Q: Which surface of the target does the binder cover?

A: The target is a DUF309 domain-containing protein from the Cyanobacteriota/Melainabacteria group. The binder, a nanobody, lies across two short helical stretches, the loop between them and part of the C-terminal tail. All structures and binding outcomes here come from computation, and none is a measurement.

Q: These are the sequences, each numbered sequentially rather than by an antibody scheme.

Target: MTATLPSNLQDDFLKGIHEFNAREFFECHETLEHVWQEYRQDDRELIQGIIQISVGYYHLLRKNSVGALKLLKRGLWRVEKFAPIYFDLDLSPFIANVSEDVRTTELIEHPPASELRIPRIGFISPSPHC

Starting nanobody: QVQLVESGGGLVQPGGSLRLSCAASGFTGPPDWAYWVRQAPGKGPEWLSHMTPSIGLIKYTDSVKGRFTISRDNAKNTLYLQMNSLKPDDTAVYYCVAGQVELGYTSYWGQGTQVTVSS

Predicted complex (target, then binder):
Amino acid sequence: MTATLPSNLQDDFLKGIHEFNAREFFECHETLEHVWQEYRQDDRELIQGIIQISVGYYHLLRKNSVGALKLLKRGLWRVEKFAPIYFDLDLSPFIANVSEDVRTTELIEHPPASELRIPRIGFISPSPHC
Amino acid sequence: QVQLVESGGGLVQPGGSLRLSCAASGFTGPPDWAYWVRQAPGKGPEWLSHMTPSIGLIKYTDSVKGRFTISRDNAKNTLYLQMNSLKPDDTAVYYCVAGQVELGYTSYWGQGTQVTVSS
Repeated sequence: MTATLPSNLQDDFLKGIHEFNAREFFECHETLEHVWQEYRQDDRELIQGIIQISVGYYHLLRKNSVGALKLLKRGLWRVEKFAPIYFDLDLSPFIANVSEDVRTTELIEHPPASELRIPRIGFISPSPHC
Repeated sequence: QVQLVESGGGLVQPGGSLRLSCAASGFTGPPDWAYWVRQAPGKGPEWLSHMTPSIGLIKYTDSVKGRFTISRDNAKNTLYLQMNSLKPDDTAVYYCVAGQVELGYTSYWGQGTQVTVSS
């Protein structure tokens, strides 16, 4: 169920995830595009989905809601294929929270940041029972 | 305060069936994501099944696909795992994990229920 990236790409992948979680969405897109270009396995689709969601939030916060909505939906469609856990990421909370922002953006044409979840991408935690 | 409580585990013979329940409290409505995890002796955790109702997503790992079914009863705030055609390799502690958008992105874990499949 869970896969990991090759060690030569792991640091850049982690950097991209941390950039997303710091809401540095343009930087996240650049970092993860590099990883996506170098990583040629079919499951790179997950990386592409995260890139699309990052660019979607970049545009949403700049009040381009139509373009943002398309990217969030397209990226979500890619990411959901890898739920719940992939590349050590816990994708289920992320998917649910992005889905809520899609719904908010469909109801409020230019939602202010205070109405958006803009979730972090979490890594799997050790079971509290280990 | 959020609490998940699993029940329905026990001893069953190979080929048998069990239905696990996960009662959720402290949520303001149904969970927005949920999954079942098991941990067998001497093995790492295995994420078995996943549900994200808002987008209609239900998935299973290959080892349980066709034998296990995740479902929910929103009126009771209860998640279920129906386990059919049980094998000795299914012996494990089974955990319910769930969360809700209104509570952030935190996934909450139950305390687990033991399932033992043995002759």

What does p.Trp33Asn do in the first trial?

A: It ranks lower than the starting design. The binder's Trp33, in CDR1, rests against Ser92, Pro93 and Ala96 on a target helix. With asparagine, no reliable binding pose is predicted. A small polar amide probably cannot cover this largely nonpolar patch as the broad indole ring does.

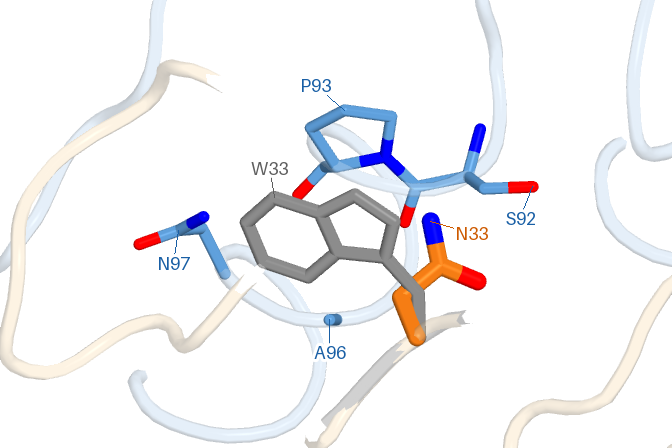
The p.Trp33Asn variant is overlaid on the earlier pose, with the old side chain gray, the new one orange and target Ser92, Pro93, Ala96 and Asn97 blue. Throughout, dashed lines are the polar contacts of just the one model drawn; the discussion ignores those that don't recur across predictions.

Q: What about p.Ile55Gly + p.Leu57Trp + p.Lys59Leu, all in CDR2?

A: This trial ranks lower, and the binder's placement becomes uncertain. Its Ile55 lies against target Glu80, Leu57 grazes Glu80 and Ala83, and Lys59 hydrogen-bonds to the backbone of Lys81 and Ala83. Glycine removes a side chain, tryptophan adds bulk and leucine cannot make lysine's bonds. Any of these could contribute.

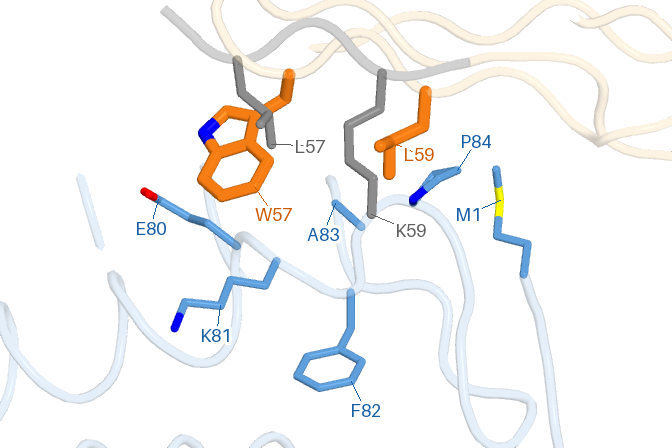
The p.Lys59Leu and p.Leu57Trp substitutions are shown with target Glu80, Lys81 and Ala83.

Q: And p.Trp33Phe + p.Thr52Tyr + p.Ser107Thr?

A: It ranks far lower, without a dependable pose. Phenylalanine offers the target helix a smaller ring than tryptophan. The binder's Thr52 in CDR2 only brushes target Ile95, and Ser107 in CDR3 only brushes Asp90 and Pro93, so larger replacements might crowd those spots. The three effects cannot be separated.

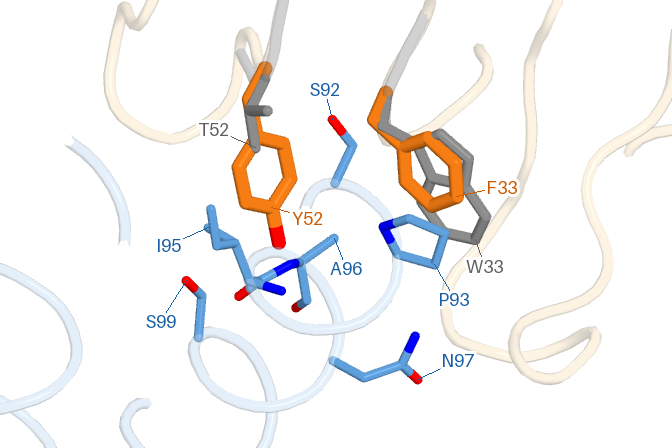
The p.Trp33Phe and p.Thr52Tyr substitutions are overlaid on the earlier pose near target Pro93, Ile95 and Ala96.

Q: How does p.Trp33Gln fare?

A: Far lower than the starting design, with no clear docking position. Glutamine is longer than asparagine but still polar and ringless. Together, the two single substitutions suggest that the target's Ser92, Pro93 and Ala96 suit a wide, mostly nonpolar face.

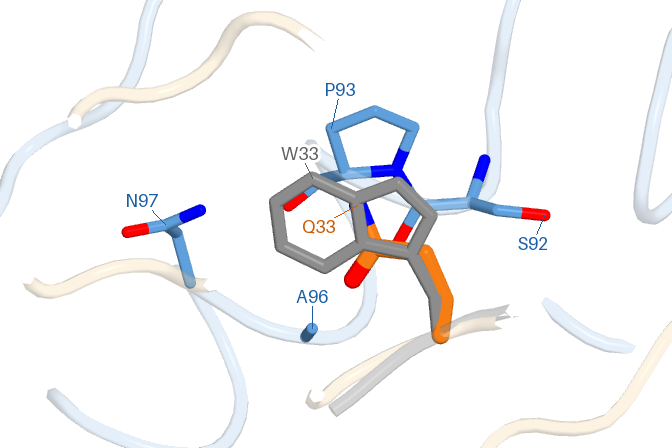
The p.Trp33Gln variant is overlaid on the earlier pose beside target Ser92, Pro93 and Ala96.

Q: What happens with p.Gly104Arg in CDR3?

A: The ranking is about the same, and the starting design is kept. The binder's Gly104 skims target Asn97 and Arg117, while arginine finds no consistent partner. Elsewhere, framework Trp109 loses its contact with target Ser127. The long side chain may simply extend into solvent.

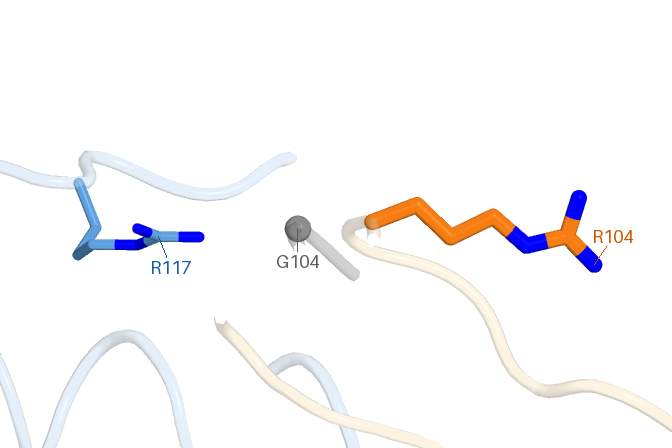
The p.Gly104Arg substitution is shown with target Arg117.

Q: What comes of p.Trp33Phe + p.Tyr35Asp + p.Ile55Pro?

A: The design ranks far lower and has no trustworthy pose. The binder's Tyr35, in CDR1, packs against target Pro84 and Ser92 and hydrogen-bonds to Asp90. Aspartate would put a negative charge near that acidic residue. However, the ring at binder position 33 also shrinks, and proline constrains the backbone near target Glu80, so repulsion is only one possible cause.

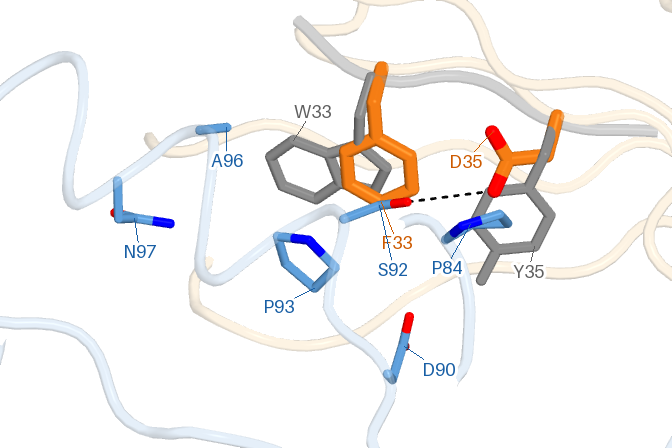
The p.Trp33Phe and p.Tyr35Asp substitutions are shown with target Pro84, Asp90, Ser92 and Pro93.

Q: And p.Val101Asp?

A: It ranks far lower. The binder's Val101, in CDR3, nestles among target Ala96, Asn97, Glu100 and Arg117, with its backbone hydrogen-bonded to Arg117. Aspartate leaves the pose unresolved. Partly burying a carboxylate beside Glu100 is probably costly, even with an arginine nearby.

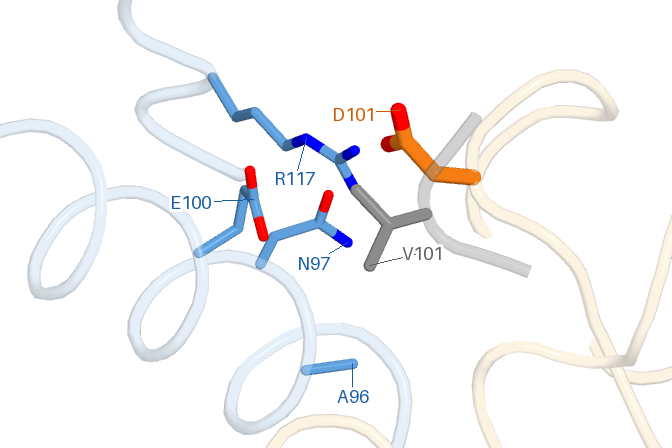
The p.Val101Asp substitution is shown with target Ala96, Asn97, Glu100 and Arg117.

Q: What does p.Val101Thr do?

A: It ranks higher and becomes the best design so far. Threonine keeps valine's packing against target Ala96 and Asn97 and the backbone bond to Arg117, and adds a hydrogen bond to Glu100. Swapping one methyl for a hydroxyl preserves the branched shape, which seems to suit this partly polar site.

Elsewhere, the backbone of binder Gly104 gains a hydrogen bond to target Asn97. The binder's His50 loses its bond to target Ser92, and Lys59 loses its bond to the Ala83 backbone.

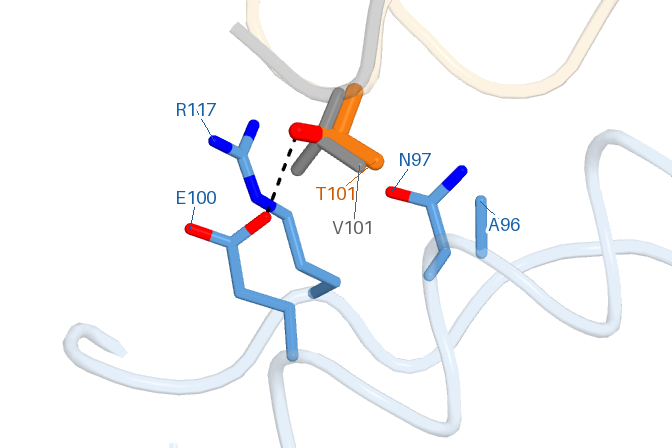
The p.Val101Thr substitution is shown with target Ala96, Asn97, Glu100 and Arg117.

Q: Starting from that design, how does p.Thr101Ser compare?

A: It ranks lower, so threonine stays. Serine hydrogen-bonds to target Asn97 and retains the backbone bond to Arg117, but gives up the packing against Ala96 and Asn97 and the bond to Glu100. Binder Gly104 also loses its bond to Asn97, although Thr52 gains contact with Ala96. Threonine's methyl probably both fills space and orients the hydroxyl.

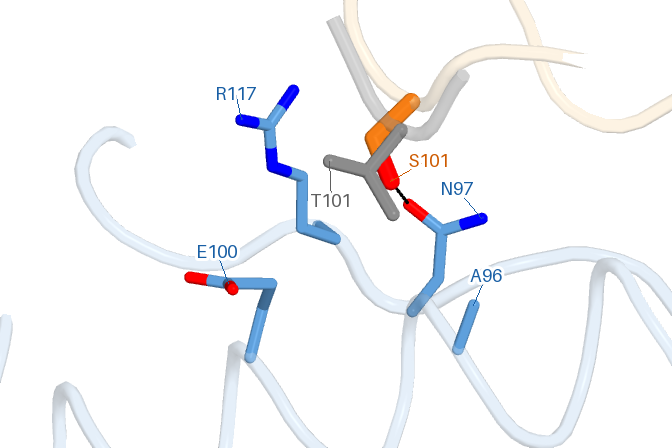
The p.Thr101Ser substitution is shown with target Ala96, Asn97, Glu100 and Arg117.

Q: What about p.Asp32Phe + p.Thr101Tyr + p.Tyr105Glu?

A: The combination ranks far lower. At binder position 32 in CDR1, phenylalanine, like aspartate, makes only glancing contact near target Ala96. Tyr101 leans on target Asn97 and Arg117 but lacks threonine's hydrogen bonds and Ala96 contact.

In CDR3, binder Tyr105 packs against target Pro119 and Arg120 and bonds to the Arg117 backbone. Glutamate keeps the Pro119 contact and forms a salt bridge with Arg120, but drops that backbone bond. The new charge pair does not appear to offset the combined losses.

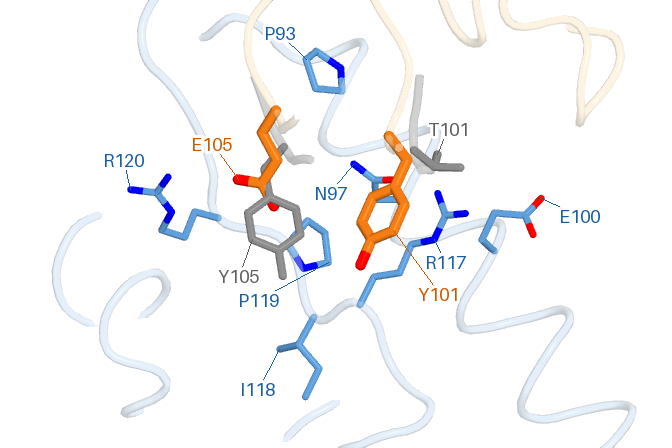
The p.Tyr105Glu and p.Thr101Tyr substitutions are shown with target Asn97, Arg117, Pro119 and Arg120.

Q: And p.Leu57Arg + p.Thr101Val + p.Glu102Gly?

A: It ranks about level with the best design so far and is not carried forward. Valine returns to packing against target Glu100 in place of hydrogen bonding. Binder Arg57 has no steady partner where leucine grazed Glu80 and Ala83, and position 102 only skims target Arg117 either way. Since valine alone ranks below threonine, the other substitutions may compensate, but the contacts do not clearly show how.

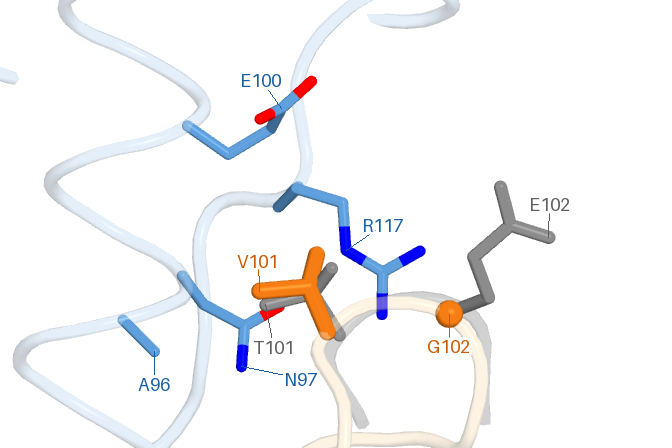
The p.Thr101Val and p.Glu102Gly substitutions are shown with target Ala96, Glu100 and Arg117.

Q: How does p.Asp32Gly + p.Thr101Ser + p.Gly104Tyr fare?

A: It falls far lower in the ranking, with no convincing pose. Serine at binder position 101 is already unfavorable alone. Glycine may loosen CDR1 near target Ala96, and tyrosine may disturb CDR3 where the Gly104 backbone bonds to target Asn97. Neither is tested separately.

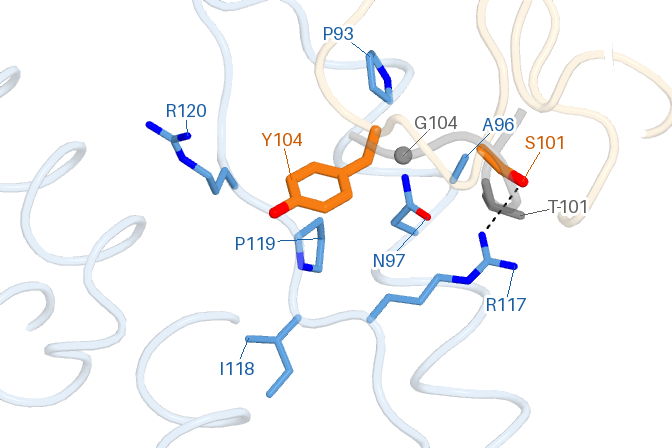
The p.Thr101Ser and p.Gly104Tyr substitutions are shown with target Ala96, Asn97 and Arg117.

Q: What is the result of p.Trp33Met + p.Tyr105Asn + p.Ser107Arg?

A: This one ranks far lower, and its placement is uncertain. The binder loses two aromatic rings, one on the target helix and one against Pro119 and Arg120. Its Ser107, which hydrogen-bonds to target Asp90 in the best design so far, becomes much larger. Arginine could pair with aspartate in principle, but there is no reliable structure to support that here.

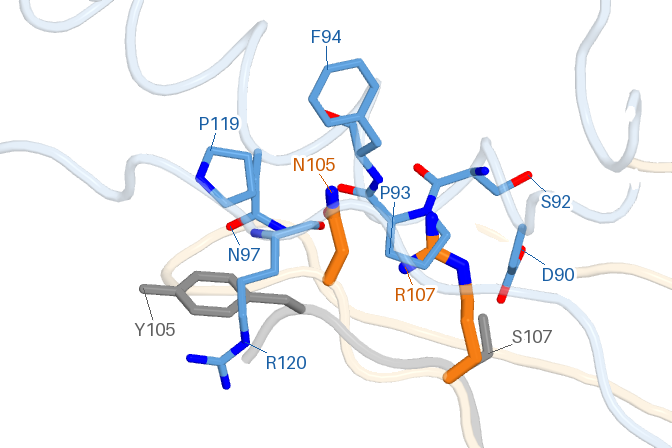
The p.Tyr105Asn and p.Ser107Arg substitutions are overlaid on the earlier pose near target Asp90, Pro119 and Arg120.

Q: What does p.His50Ile do in CDR2?

A: It ranks far lower. Both side chains pack against target Ala83 and Pro84, but only histidine hydrogen-bonds to the Ala83 backbone. Binder Lys59 regains a bond to that backbone, apparently without making up the difference. The site seems to favor histidine's polar ring over purely nonpolar bulk.

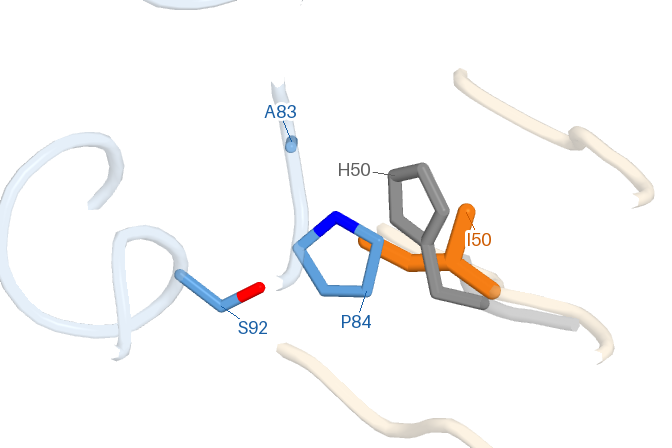
The p.His50Ile substitution is shown with target Ala83, Pro84 and Ser92.

Q: And p.Tyr35Arg + p.Gly104Asn + p.Tyr105Gln?

A: It ranks far higher, and all three substitutions enter the best design so far. At binder position 35, arginine replaces tyrosine's hydrogen bond to target Asp90 with a salt bridge. It keeps contact with Ile85, leaves Pro84 and hydrogen-bonds to Ser92.

Binder Gln105 still packs against target Pro119 and Arg120, adds Pro93, and bonds to the backbone of Arg120 instead of Arg117. Asn104 has no steady contact, so glycine's bond to target Asn97 disappears.

Nearby, binder His50 shifts from target Ala83 toward Ser92, and Thr52 meets Ala96. Binder Thr101 loses its backbone bond to Arg117, and Ser107 loses its bond to Asp90. The salt bridge and glutamine's fit are plausible reasons for the gain, but neither is isolated.

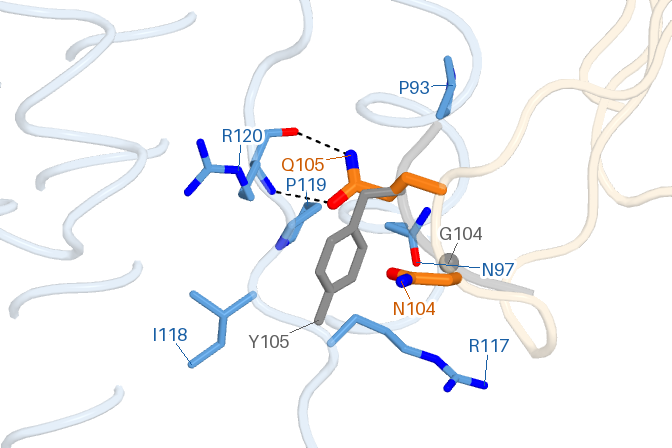
The p.Tyr105Gln and p.Gly104Asn substitutions are shown with target Pro93, Asn97, Pro119 and Arg120.

Q: How does p.Glu102Ser compare with that design?

A: The ranking is essentially unchanged, and glutamate is kept. Either side chain at this CDR3 position only brushes target Arg117, which suggests that the negative charge contributes little.

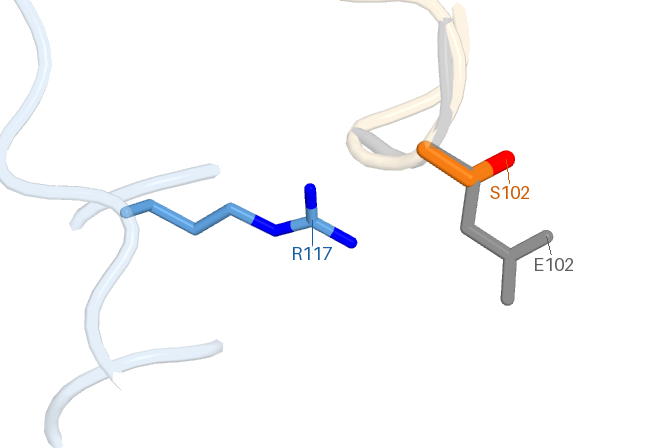
The p.Glu102Ser substitution is shown with target Arg117.

Q: Which design is best overall?

A: The one carrying p.Tyr35Arg + p.Val101Thr + p.Gly104Asn + p.Tyr105Gln. It ranks far higher than the start, and its interface is predicted with confidence.

Final nanobody: QVQLVESGGGLVQPGGSLRLSCAASGFTGPPDWARWVRQAPGKGPEWLSHMTPSIGLIKYTDSVKGRFTISRDNAKNTLYLQMNSLKPDDTAVYYCVAGQTELNQTSYWGQGTQVTVSS

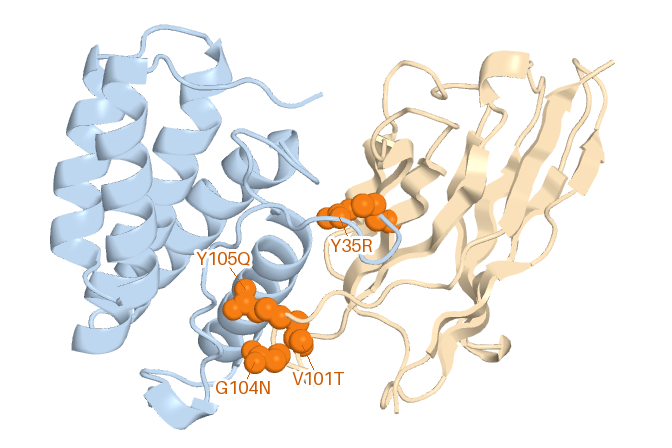
The whole final complex shows the target in pale blue, the binder in pale orange and the side chains that differ from the start as orange spheres.

Q: What does this target want from a binder?

A: The predictions favor tryptophan at binder position 33 over target Ser92, Pro93 and Ala96, and histidine at 50 near Pro84 and Ser92. At 101 they favor a small, branched, neutral side chain against target Ala96 and Asn97, preferably threonine. Arginine at 35, facing target Asp90, and glutamine at 105, against Pro93, Pro119 and Arg120, are favored as a set with Asn104.

Binder Lys59 bonds to the target backbone at Lys81 and Ala83, while framework Tyr95, Trp109 and Gly110 meet the target's tail, though none is tested alone. Binder positions 102 and 104 tolerate some variation. The predictions argue against small polar replacements for the binder's Trp33, isoleucine at 50, and either a negative charge or the loss of branching at 101.